Designing an antibody Fv against the YdaS antitoxin

The binder covers a largely helical surface of YdaS, the antitoxin of the YdaST toxin-antitoxin system from Commensalibacter. Greasy isoleucine and leucine side chains lie around a serine there, with a glutamate nearby.

Target sequence: MIEKFILLCSLYCEYKKISASTLSNRVLNNGSTLKKIIAGDSSMTYRKLQEAIKWLSDHWPEDQQWPDYIERPKERVEG

Starting Fv: VH: QVQLVQSGAEVKKPGASVKVSCKAFGYTFTNYYIHWVRQAPGQGLEWVGWINPNSGETNYAQKFQGRVTMTRDTSISTAYMELSRLRSDDTAVYYCARSNKKISAFAIWGQGTMVTVSS VL: DIQMTQSPSSVSASVGDRVTIACRASESIGPRLNWYQQRPGKAPQLLIYAAVFQQSGVPSRFSGSGSGTDFTLTINSLQPEDFATYYCQQFESEYLTFGGGTKLEIK

A model of the two together, with the target as the first chain:
């Protein structure tokens, strides 16, 4: 699961043309956390990982396909 | 400190076999794949295959099917690559490298083992 | 097998230049591409993984971009120690493959 999150982050950064630290701030509330997780210097609980993937799904670029090899979280119902 | 330490250089005649070892230090050996990558003199990198040290499962590049065998001994945290029916174009430096199961990126490499095949 | 085509095969540049190295996959690999630097007589060193992520300890002048079939490695403000050969490598297939390499020579 963590590996799938890393691949999603790579695609998002490429599609949005933002740095890893920018995405880390938006998704993990700290600009260095994503790099530490990738390096193995920090970990995520399963719940935090699910929340981070949900964030990526909710903010995924409309003109880009979500990877078919990764289950996409249900869309949030507005309200 | 995470590192991979390989066995010393080998000189072989055509038709022989060679077995190169790769000993892991500083991490849980069975949690990561060991890959083998070779480089002929003046040439690029060529992937040979991987072994999962936990299960013993292997996957070999099609070019090496039938000539390569990868094994491991988990009691001494060591992976092995054996290449049989050697020929002169097998002359290369052979590297072992570590990856996790899903992202095959090689941040940790052994120092390389020169294998020379000559008559 | 997924073929990885690197271009140029060699490049000569001056210190301070911006250098771009291309890698093209024969089929879509998503973001599953890594970049390595190999200095003469040394094992390769990982620079970039999953197309865009810098490996720990890699200078900020190295960056990667791309997804699908077309990828680039960029070196901003080339330094003398960047004289090396650079390789891309895909991990989409169960059979990993490397590009043919790009030799960077410093004028």
């Amino acid at each position: 699961m963590i590996e799938k999150f890393i691949l999603l982050c790579s695609l998002y950064c490429e599609y949005k043309k933002i740095s890893a630290s920018t995405l880390s701030n938006r998704v993990l509330n700290n600009g260095s956390t994503l790099k530490k997780i990738i390096a193995g210097d920090s970990s995520m609980t399963y719940r935090k990982l699910q929340e981070a993937i949900k964030w990526l799904s909710d903010h995924w670029p409309e003109d880009q396909q979500w990877p078919d090899y990764i289950e996409r979280p249900k869309e949030r119902v507005e309200g | 400190q995470v590192q991979l330490v390989q066995s010393g250089a080998e000189v072989k005649k055509p038709g022989a076999s060679v077995k190169v070892s790769c000993k892991a230090f500083g991490y849980t050996f069975t949690n990561y794949y060991i890959h083998w990558v070779r480089q002929a003199p003046g040439q690029g990198l060529e992937w040979v295959g991987w072994i999962n040290p936990n299960s013993g499962e292997t996957n070999y590049a099609q070019k090496f099917q039938g000539r390569v065998t990868m094994t491991r001994d988990t009691s001494i945290s060591t992976a092995y690559m054996e290449l049989s029916r050697l020929r002169s174009d097998d002359t290369a430096v052979y590297y072992c490298a570590r990856s996790n199961k899903k992202i095959s990126a090689f941040a940790i490499w052994g120092q390389g083992t020169m294998v020379t095949v000559s008559s | 097998d997924i073929q990885m085509t690197q271009s140029p095969s060699s490049v000569s540049a001056s210190v301070g230049d911006r250098v771009t190295i291309a890698c093209r996959a024969s089929e879509s690999i998503g973001p599953r591409l890594n970049w390595y630097q190999q200095r003469p007589g040394k094992a390769p060193q990982l620079l970039i993984y999953a197309a865009v992520f810098q490996q720990s300890g890699v200078p900020s002048r190295f960056s990667g971009s791309g997804s699908g079939t077309d990828f680039t490695l960029t070196i901003n403000s080339l330094q003398p120690e960047d004289f090396a050969t650079y390789y891309c490598q895909q991990f989409e297939s169960e059979y990993l493959t490397f590009g043919g390499g790009t030799k960077l020579e410093i004028k």

Binder residues carry a VH or VL label, and all others belong to the target. Numbering is sequential along each chain. At the start, VL P31, VL R32 and VL F91 meet target L7, while VL F53 lies among target C9, S10, A20, L34 and I38. The backbones of VL A50 and VL G66 hydrogen-bond to target S10 and E14, respectively. All structures and outcomes here are computed predictions, untested by experiment.

1. Q: VH K102 in CDR-H3 grazes target E3, VH S104 has no stable contact, and VL A51 in CDR-L2 grazes target S10. May I ask whether VH K102->G/VH S104->T/VL A51->M is bad news for predicted binding? A: No, it's good news, and all three changes are kept. VL M51 rests against target E14, whose hydrogen bond moves from VL G66 to VL S65. The VH positions gain no contacts, so methionine's longer reach is the likeliest explanation, though it is not tested alone.

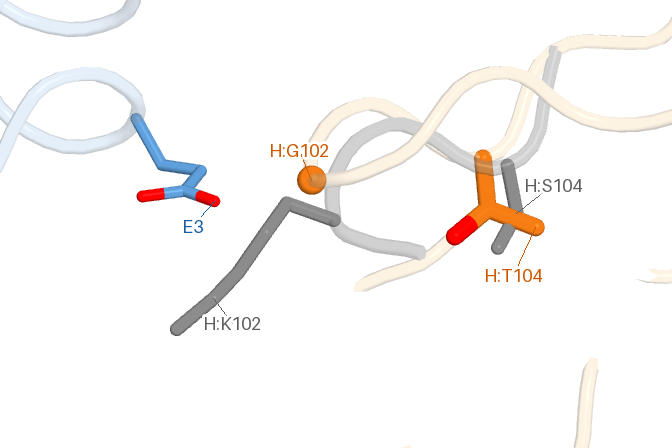
VH K102->G/VH S104->T near target E3, with the old binder laid onto the new pose, old side chains gray, new ones orange and target residues blue. These views use one predicted model apiece and draw its polar contacts as dashes; a bond that most other predictions lack is treated as absent in the text.

2. Q: VH I34 in CDR-H1 has no lasting target contact, and VH G102 only brushes target E3. Is the VH I34->M/VH G102->K variant predicted to be the better binder here? A: Yes, predicted better, and it becomes the best design so far. The restored lysine now lies against target I2 and I6, probably using its hydrocarbon stem to cover them. VH M34 makes no steady contact, although an indirect contribution remains possible.

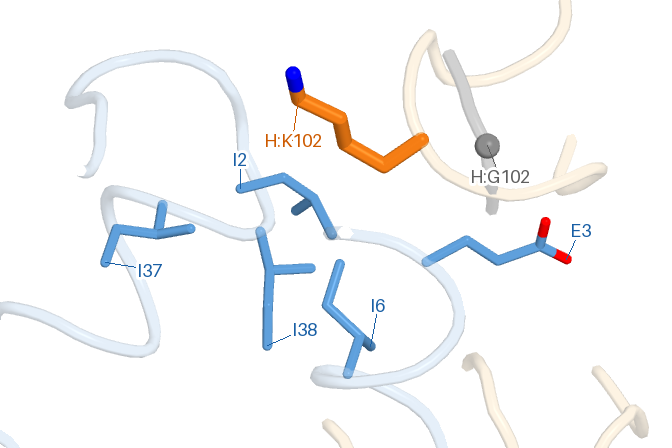
VH G102->K with target I2, E3, I6, I37 and I38.

3. Q: Framework residue VL Y49 meets target I38, VL F53 sits among target C9, S10, A20, L34 and I38, and VL F91 now just skims target E3 and L7. Predicted gain, loss or no change from VL Y49->F/VL F53->R/VL F91->W? A: A large loss, and the changes are dropped. The binder cannot be placed reliably, so its new contacts are unknown. Putting charged arginine into a mostly nonpolar site is a plausible cause, but either aromatic swap could also matter.

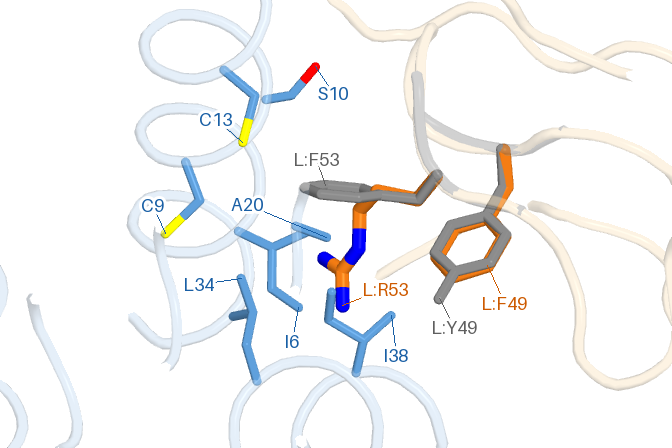
VL F53->R/VL Y49->F laid onto the earlier design's pose, near target C9, S10, A20, L34 and I38.

4. Q: VH K102 covers target I2 and I6, and VL V52 in CDR-L2 touches target S10. In the computational model, does VH K102->G/VL V52->I tighten or loosen the complex? A: It loosens the complex, so the trial 2 design stays. VL I52 reaches target C13 as well as S10, and VL F91 settles against target L7, but glycine only brushes target I2 and E3. Uncovering the target's isoleucines seems to outweigh the additions.

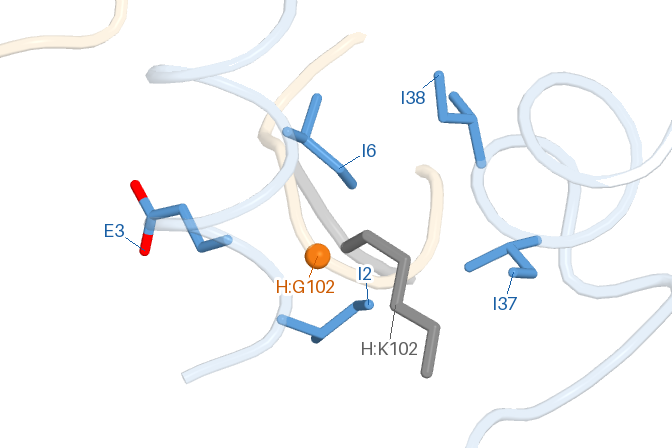
VH K102->G beside target I2, E3 and I6.

5. Q: VL P31 in CDR-L1 nestles against target L7, S10 and L11, and VL V52 touches target S10. Determine whether predicted binding rises after VL P31->L/VL V52->L. A: No, it falls steeply, and neither change is kept. No dependable pose emerges. Compact proline may both shape its loop and fit closely against the helix, though the leucine at VL 52 could share the blame.

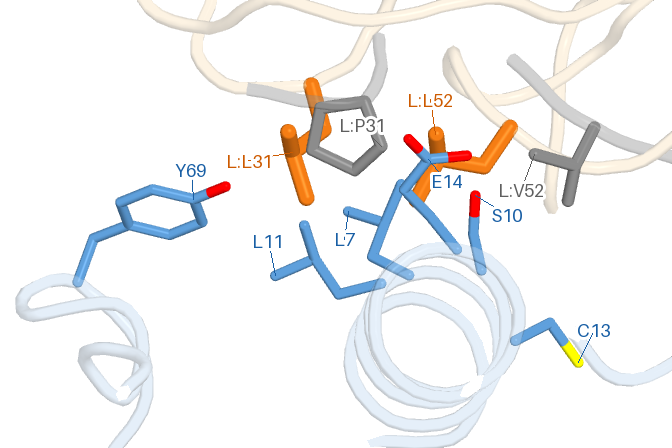
VL P31->L/VL V52->L with target L7, S10, L11 and C13.

6. Q: VH K102 lies against target I2 and I6, while VL Q54 in CDR-L2 and VL L96 in CDR-L3 lack stable target contacts. May I ask whether VH K102->G/VL Q54->L/VL L96->W is bad news for predicted binding? A: Yes, it's bad news, and the variant is set aside. Neither new VL side chain engages the target, and glycine merely skims target I2 and E3. Although VL R32 picks up target Y69 and VL F91 meets target L7, the lost cover at VH 102 again appears costly.

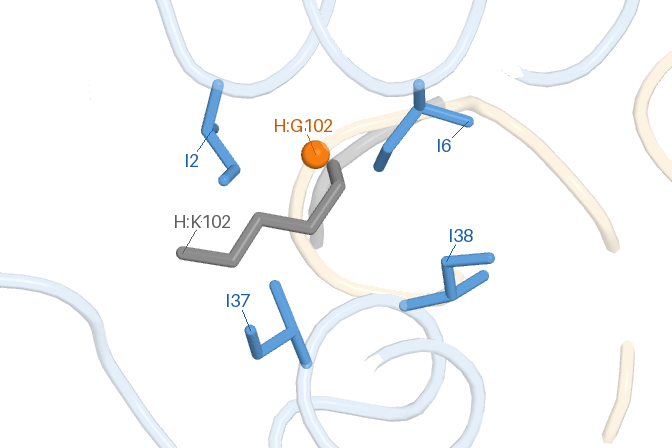
VH K102->G near target I2, I6, I37 and I38.

7. Q: VH I103 in CDR-H3 grazes target E3, VL P31 fits against target L7, S10 and L11, and VL Y49 meets target I38. Is the VH I103->Y/VL P31->Q/VL Y49->L variant predicted to be the better binder? A: No, predicted far worse, and it is discarded. Without a trustworthy pose, contacts cannot explain the result. Replacing proline is the feature shared with trial 5, which makes it a suspect.

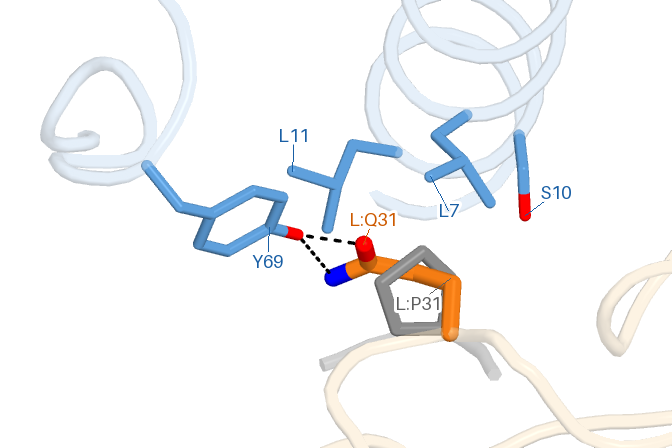
VL P31->Q with target L7, S10, L11 and Y69.

8. Q: VH N100 in CDR-H3 just reaches target I38, VL Y49 rests on that same residue, and VL V52 touches target S10. Predicted gain, loss or no change from VH N100->M/VL Y49->V/VL V52->I? A: Gain, making this the best design so far. VH M100 takes over target I38 as VL V49 recedes, and VL I52 adds target C13. The VL G66 backbone bond to target E14 returns, as does VL F91's contact with target L7. Better nonpolar coverage probably helps, but the credit cannot be divided.

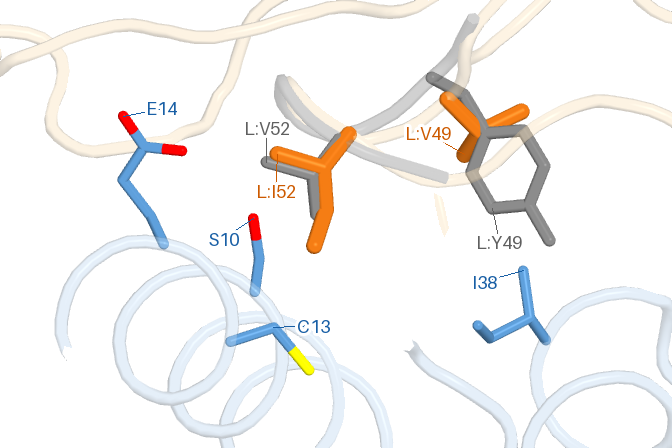
VL V52->I/VL Y49->V with target S10, C13, E14 and I38.

9. Q: VL I52 touches target S10 and C13, and VL F91 in CDR-L3 leans on target L7. In the model, does VL I52->F/VL F91->M tighten or loosen the complex? A: It loosens the complex greatly, and the trial 8 design stays. The binder's placement becomes uncertain. A phenyl ring at VL 52 may be too bulky beside the helix, or the ring at VL 91 may be missed.

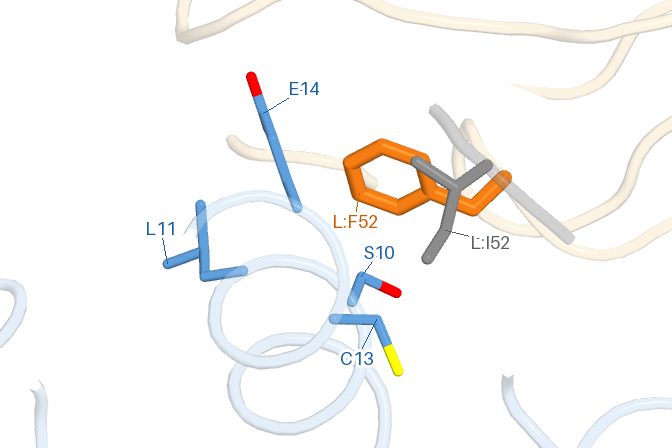
VL I52->F beside target S10, L11, C13 and E14.

10. Q: VL V49 grazes target I38, and VL M51 lies against target E14. Determine whether predicted binding rises after VL V49->Y/VL M51->A. A: No, it falls, so both reversions are dropped. Tyrosine regains target I38, but alanine only brushes target S10, and VL S65 loses its hydrogen bond to target E14. Together with trial 1, this suggests that methionine helps secure the E14 side of the interface.

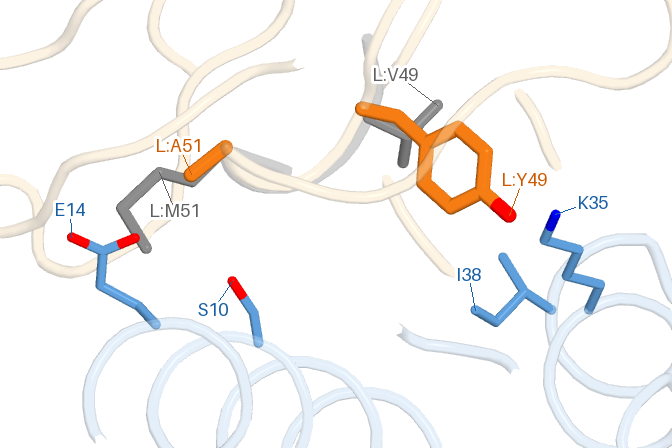
VL M51->A/VL V49->Y with target S10, E14, K35 and I38.

11. Q: VH I103 now rests on target I6, and VL F53 contacts target I6, C9, S10, A20, L34 and I38. If you don't mind my asking, is VH I103->D/VL F53->M bad news for predicted binding? A: Yes, very bad news, and the variant is rejected. Aspartate holds no stable contact, and methionine retains only target C9, S10 and I38. Despite some gains elsewhere, VH K102 loses target I2, VL P31 loses target S10, and VL G66 loses its bond to target E14. Both a charge near greasy residues and the removal of a broad ring plausibly hurt.

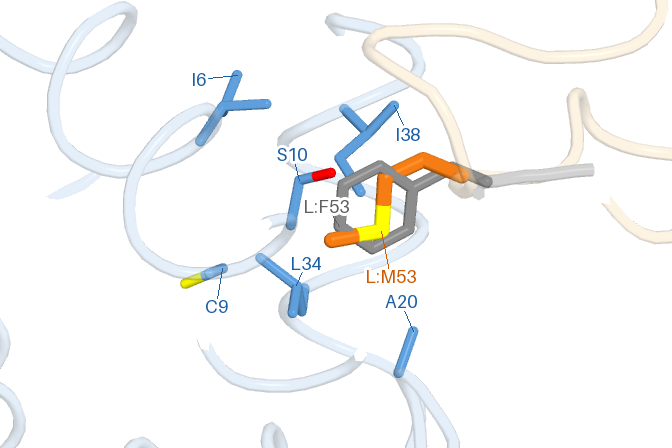
VL F53->M among target I6, C9, S10, A20, L34 and I38.

12. Q: VH Y33 in CDR-H1 has no lasting target contact, and VH K102 currently leans on target I2. Is the VH Y33->K/VH K102->L variant predicted to be the better binder here? A: Yes, predicted better, and both changes carry forward. Leucine covers target I2 and I6, and its branched, uncharged side chain probably suits them better than lysine does. VH K33 does not engage the target, so contacts cannot reveal any part it plays.

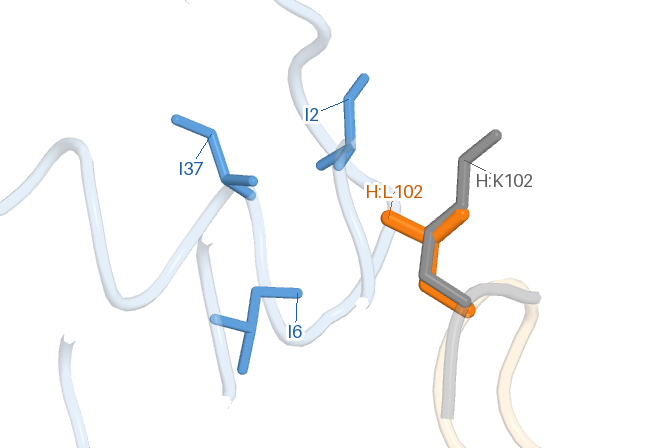
VH K102->L with target I2, I6 and I37.

13. Q: VH M100 now spans target I38 and A39, and VL I52 touches target S10 and C13. Predicted gain, loss or no change from VH M100->K/VL I52->N? A: Essentially no change, so the trial 12 design stays. Lysine only skims target I38 and A39. Asparagine gives up target C13 but hydrogen-bonds to both the backbone and side chain of target S10. These polar bonds may offset the lost packing.

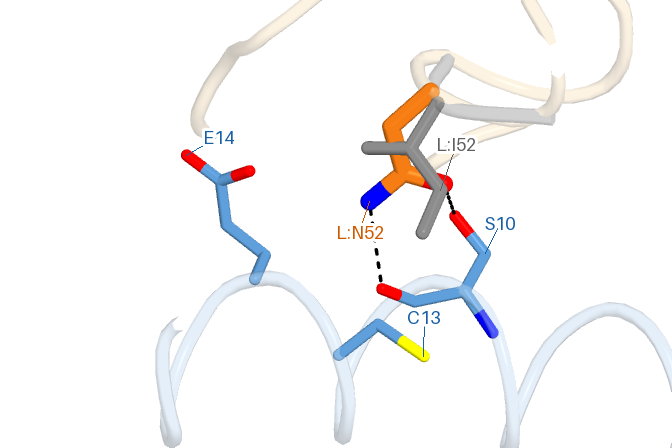
VL I52->N beside target S10, C13 and E14.

14. Q: VH L102 covers target I2 and I6, VL R32 in CDR-L1 meets target L7, and VL F53 sits among target C9, S10, A20, L34 and I38. In the model, does VH L102->F/VL R32->Y/VL F53->Y tighten or loosen the complex? A: It loosens the complex, and nothing is kept. VH F102 trades target I6 for I37, and VL Y32 adds target Y69. VL Y53 hydrogen-bonds to the target backbone at I6 and S10 but loses C9 and L34. The new bonds may not repay the cost of burying a hydroxyl and disturbing the nonpolar fit, though no change is isolated.

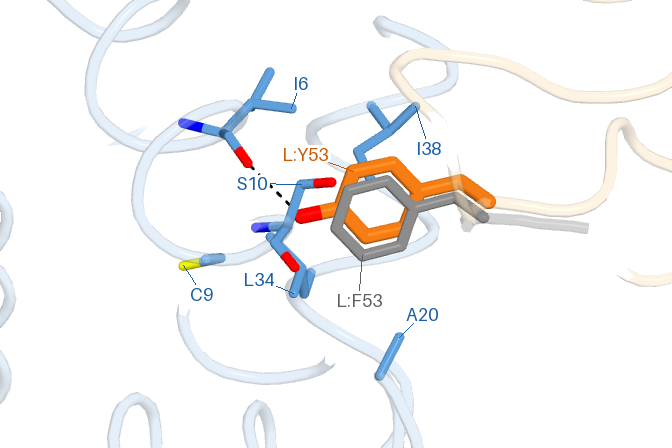
VL F53->Y among target I6, C9, S10, A20, L34 and I38.

15. Q: VH M100 spans target I38 and A39, VH L102 covers target I2 and I6, and VL R32 meets target L7. Determine whether predicted binding rises after VH M100->E/VH L102->Y/VL R32->W. A: No, it falls sharply, and the changes are dropped. Glutamate only grazes target A39. Tyrosine keeps target I2, reaches G40 and hydrogen-bonds to S43, but leaves I6. Tryptophan adds target Y69, while VL F91 loses target L7. Weaker coverage of target I6, L7 and I38 is the likely cost.

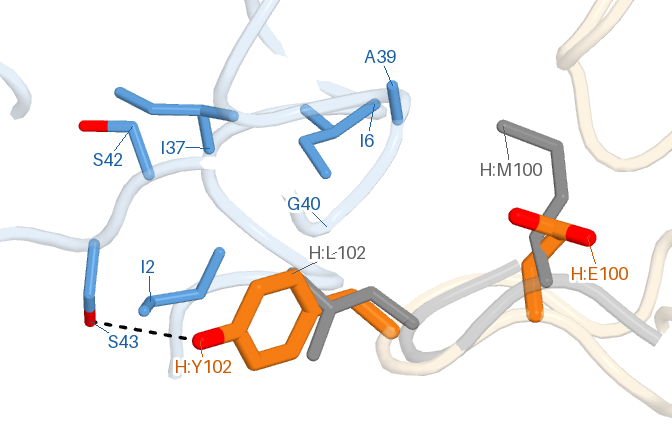
VH L102->Y/VH M100->E with target I2, I6, A39, G40 and S43.

16. Q: VH I103 rests on target I6, and VL R32 on target L7. May I ask whether VH I103->L/VL R32->N is bad news for predicted binding? A: No, neither good nor bad, and the best design so far is retained. Leucine shifts to target L7, which asparagine also touches. Apparently a similar aliphatic residue can serve at VH 103, and arginine's charge is dispensable at VL 32 in this pairing.

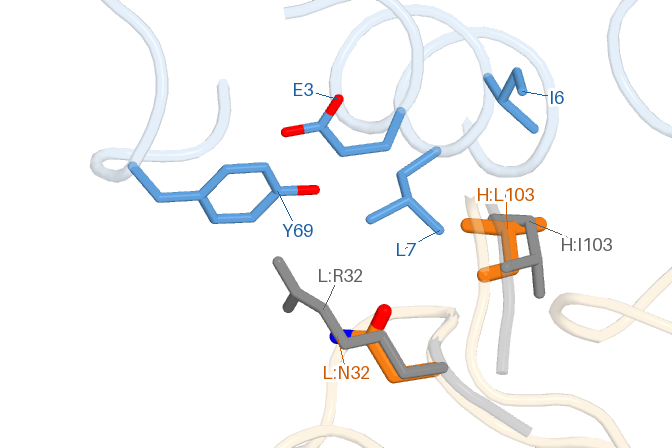
VH I103->L/VL R32->N with target E3, I6, L7 and Y69.

17. Q: VL P31 fits against target L7, S10 and L11, VL R32 meets target L7, and VL M51 lies against target E14. Is the VL P31->W/VL R32->F/VL M51->R variant predicted to be the better binder? A: No, predicted far worse, and it is discarded. No reliable pose shows whether arginine could pair with target E14. The result fits the earlier losses on replacing proline, although each of those also involves other changes.

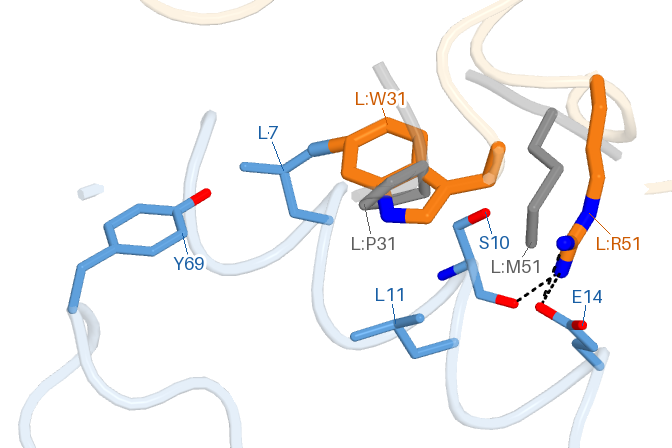
VL P31->W/VL M51->R with target L7, S10, L11, E14 and Y69.

The overall best is the trial 12 design, predicted to bind far better than the start. Its net changes are VH Y33->K/I34->M/N100->M/K102->L/S104->T and VL Y49->V/A51->M/V52->I.

Final Fv: VH: QVQLVQSGAEVKKPGASVKVSCKAFGYTFTNYKMHWVRQAPGQGLEWVGWINPNSGETNYAQKFQGRVTMTRDTSISTAYMELSRLRSDDTAVYYCARSMKLITAFAIWGQGTMVTVSS VL: DIQMTQSPSSVSASVGDRVTIACRASESIGPRLNWYQQRPGKAPQLLIVAMIFQQSGVPSRFSGSGSGTDFTLTINSLQPEDFATYYCQQFESEYLTFGGGTKLEIK

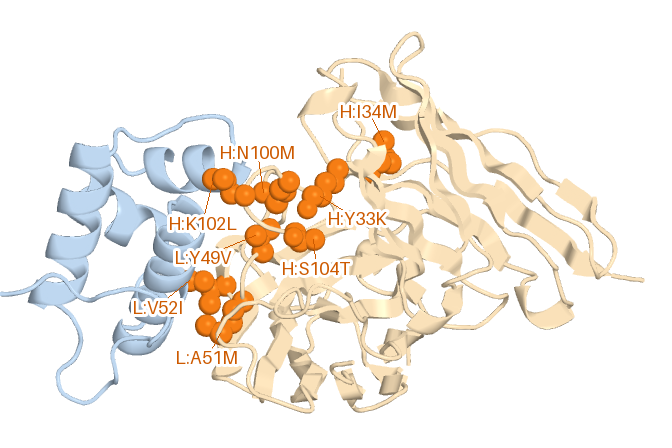
The whole final complex, with the target pale blue, the binder pale orange and side chains that differ from the start as orange spheres.

The predictions favor a close nonpolar fit around target S10, supported by hydrogen bonds. In VL, that means compact P31 against target L7, S10 and L11, F91 against target L7, and the plain aromatic ring of F53 among target C9, A20, L34 and I38. The VL A50 backbone bonds to target S10, while a long methionine at VL 51 accompanies bonds from VL S65 and VL G66 to target E14. In VH, flexible or branched hydrophobic side chains are favored: M100 over target I38 and A39, L102 over target I2 and I6, and isoleucine or leucine at 103. Asparagine appears tolerable at VL 32 and VL 52.

The predictions argue against replacing VL P31, VL F53 or VL F91, putting leucine or phenylalanine at VL 52, placing acids at VH 100 or VH 103, and using glycine or an aromatic ring at VH 102. Each warning rests on combined changes and is therefore an inference. Extra contacts with target Y69, G40 or S43 do not appear to make up for losing the central hydrophobic fit.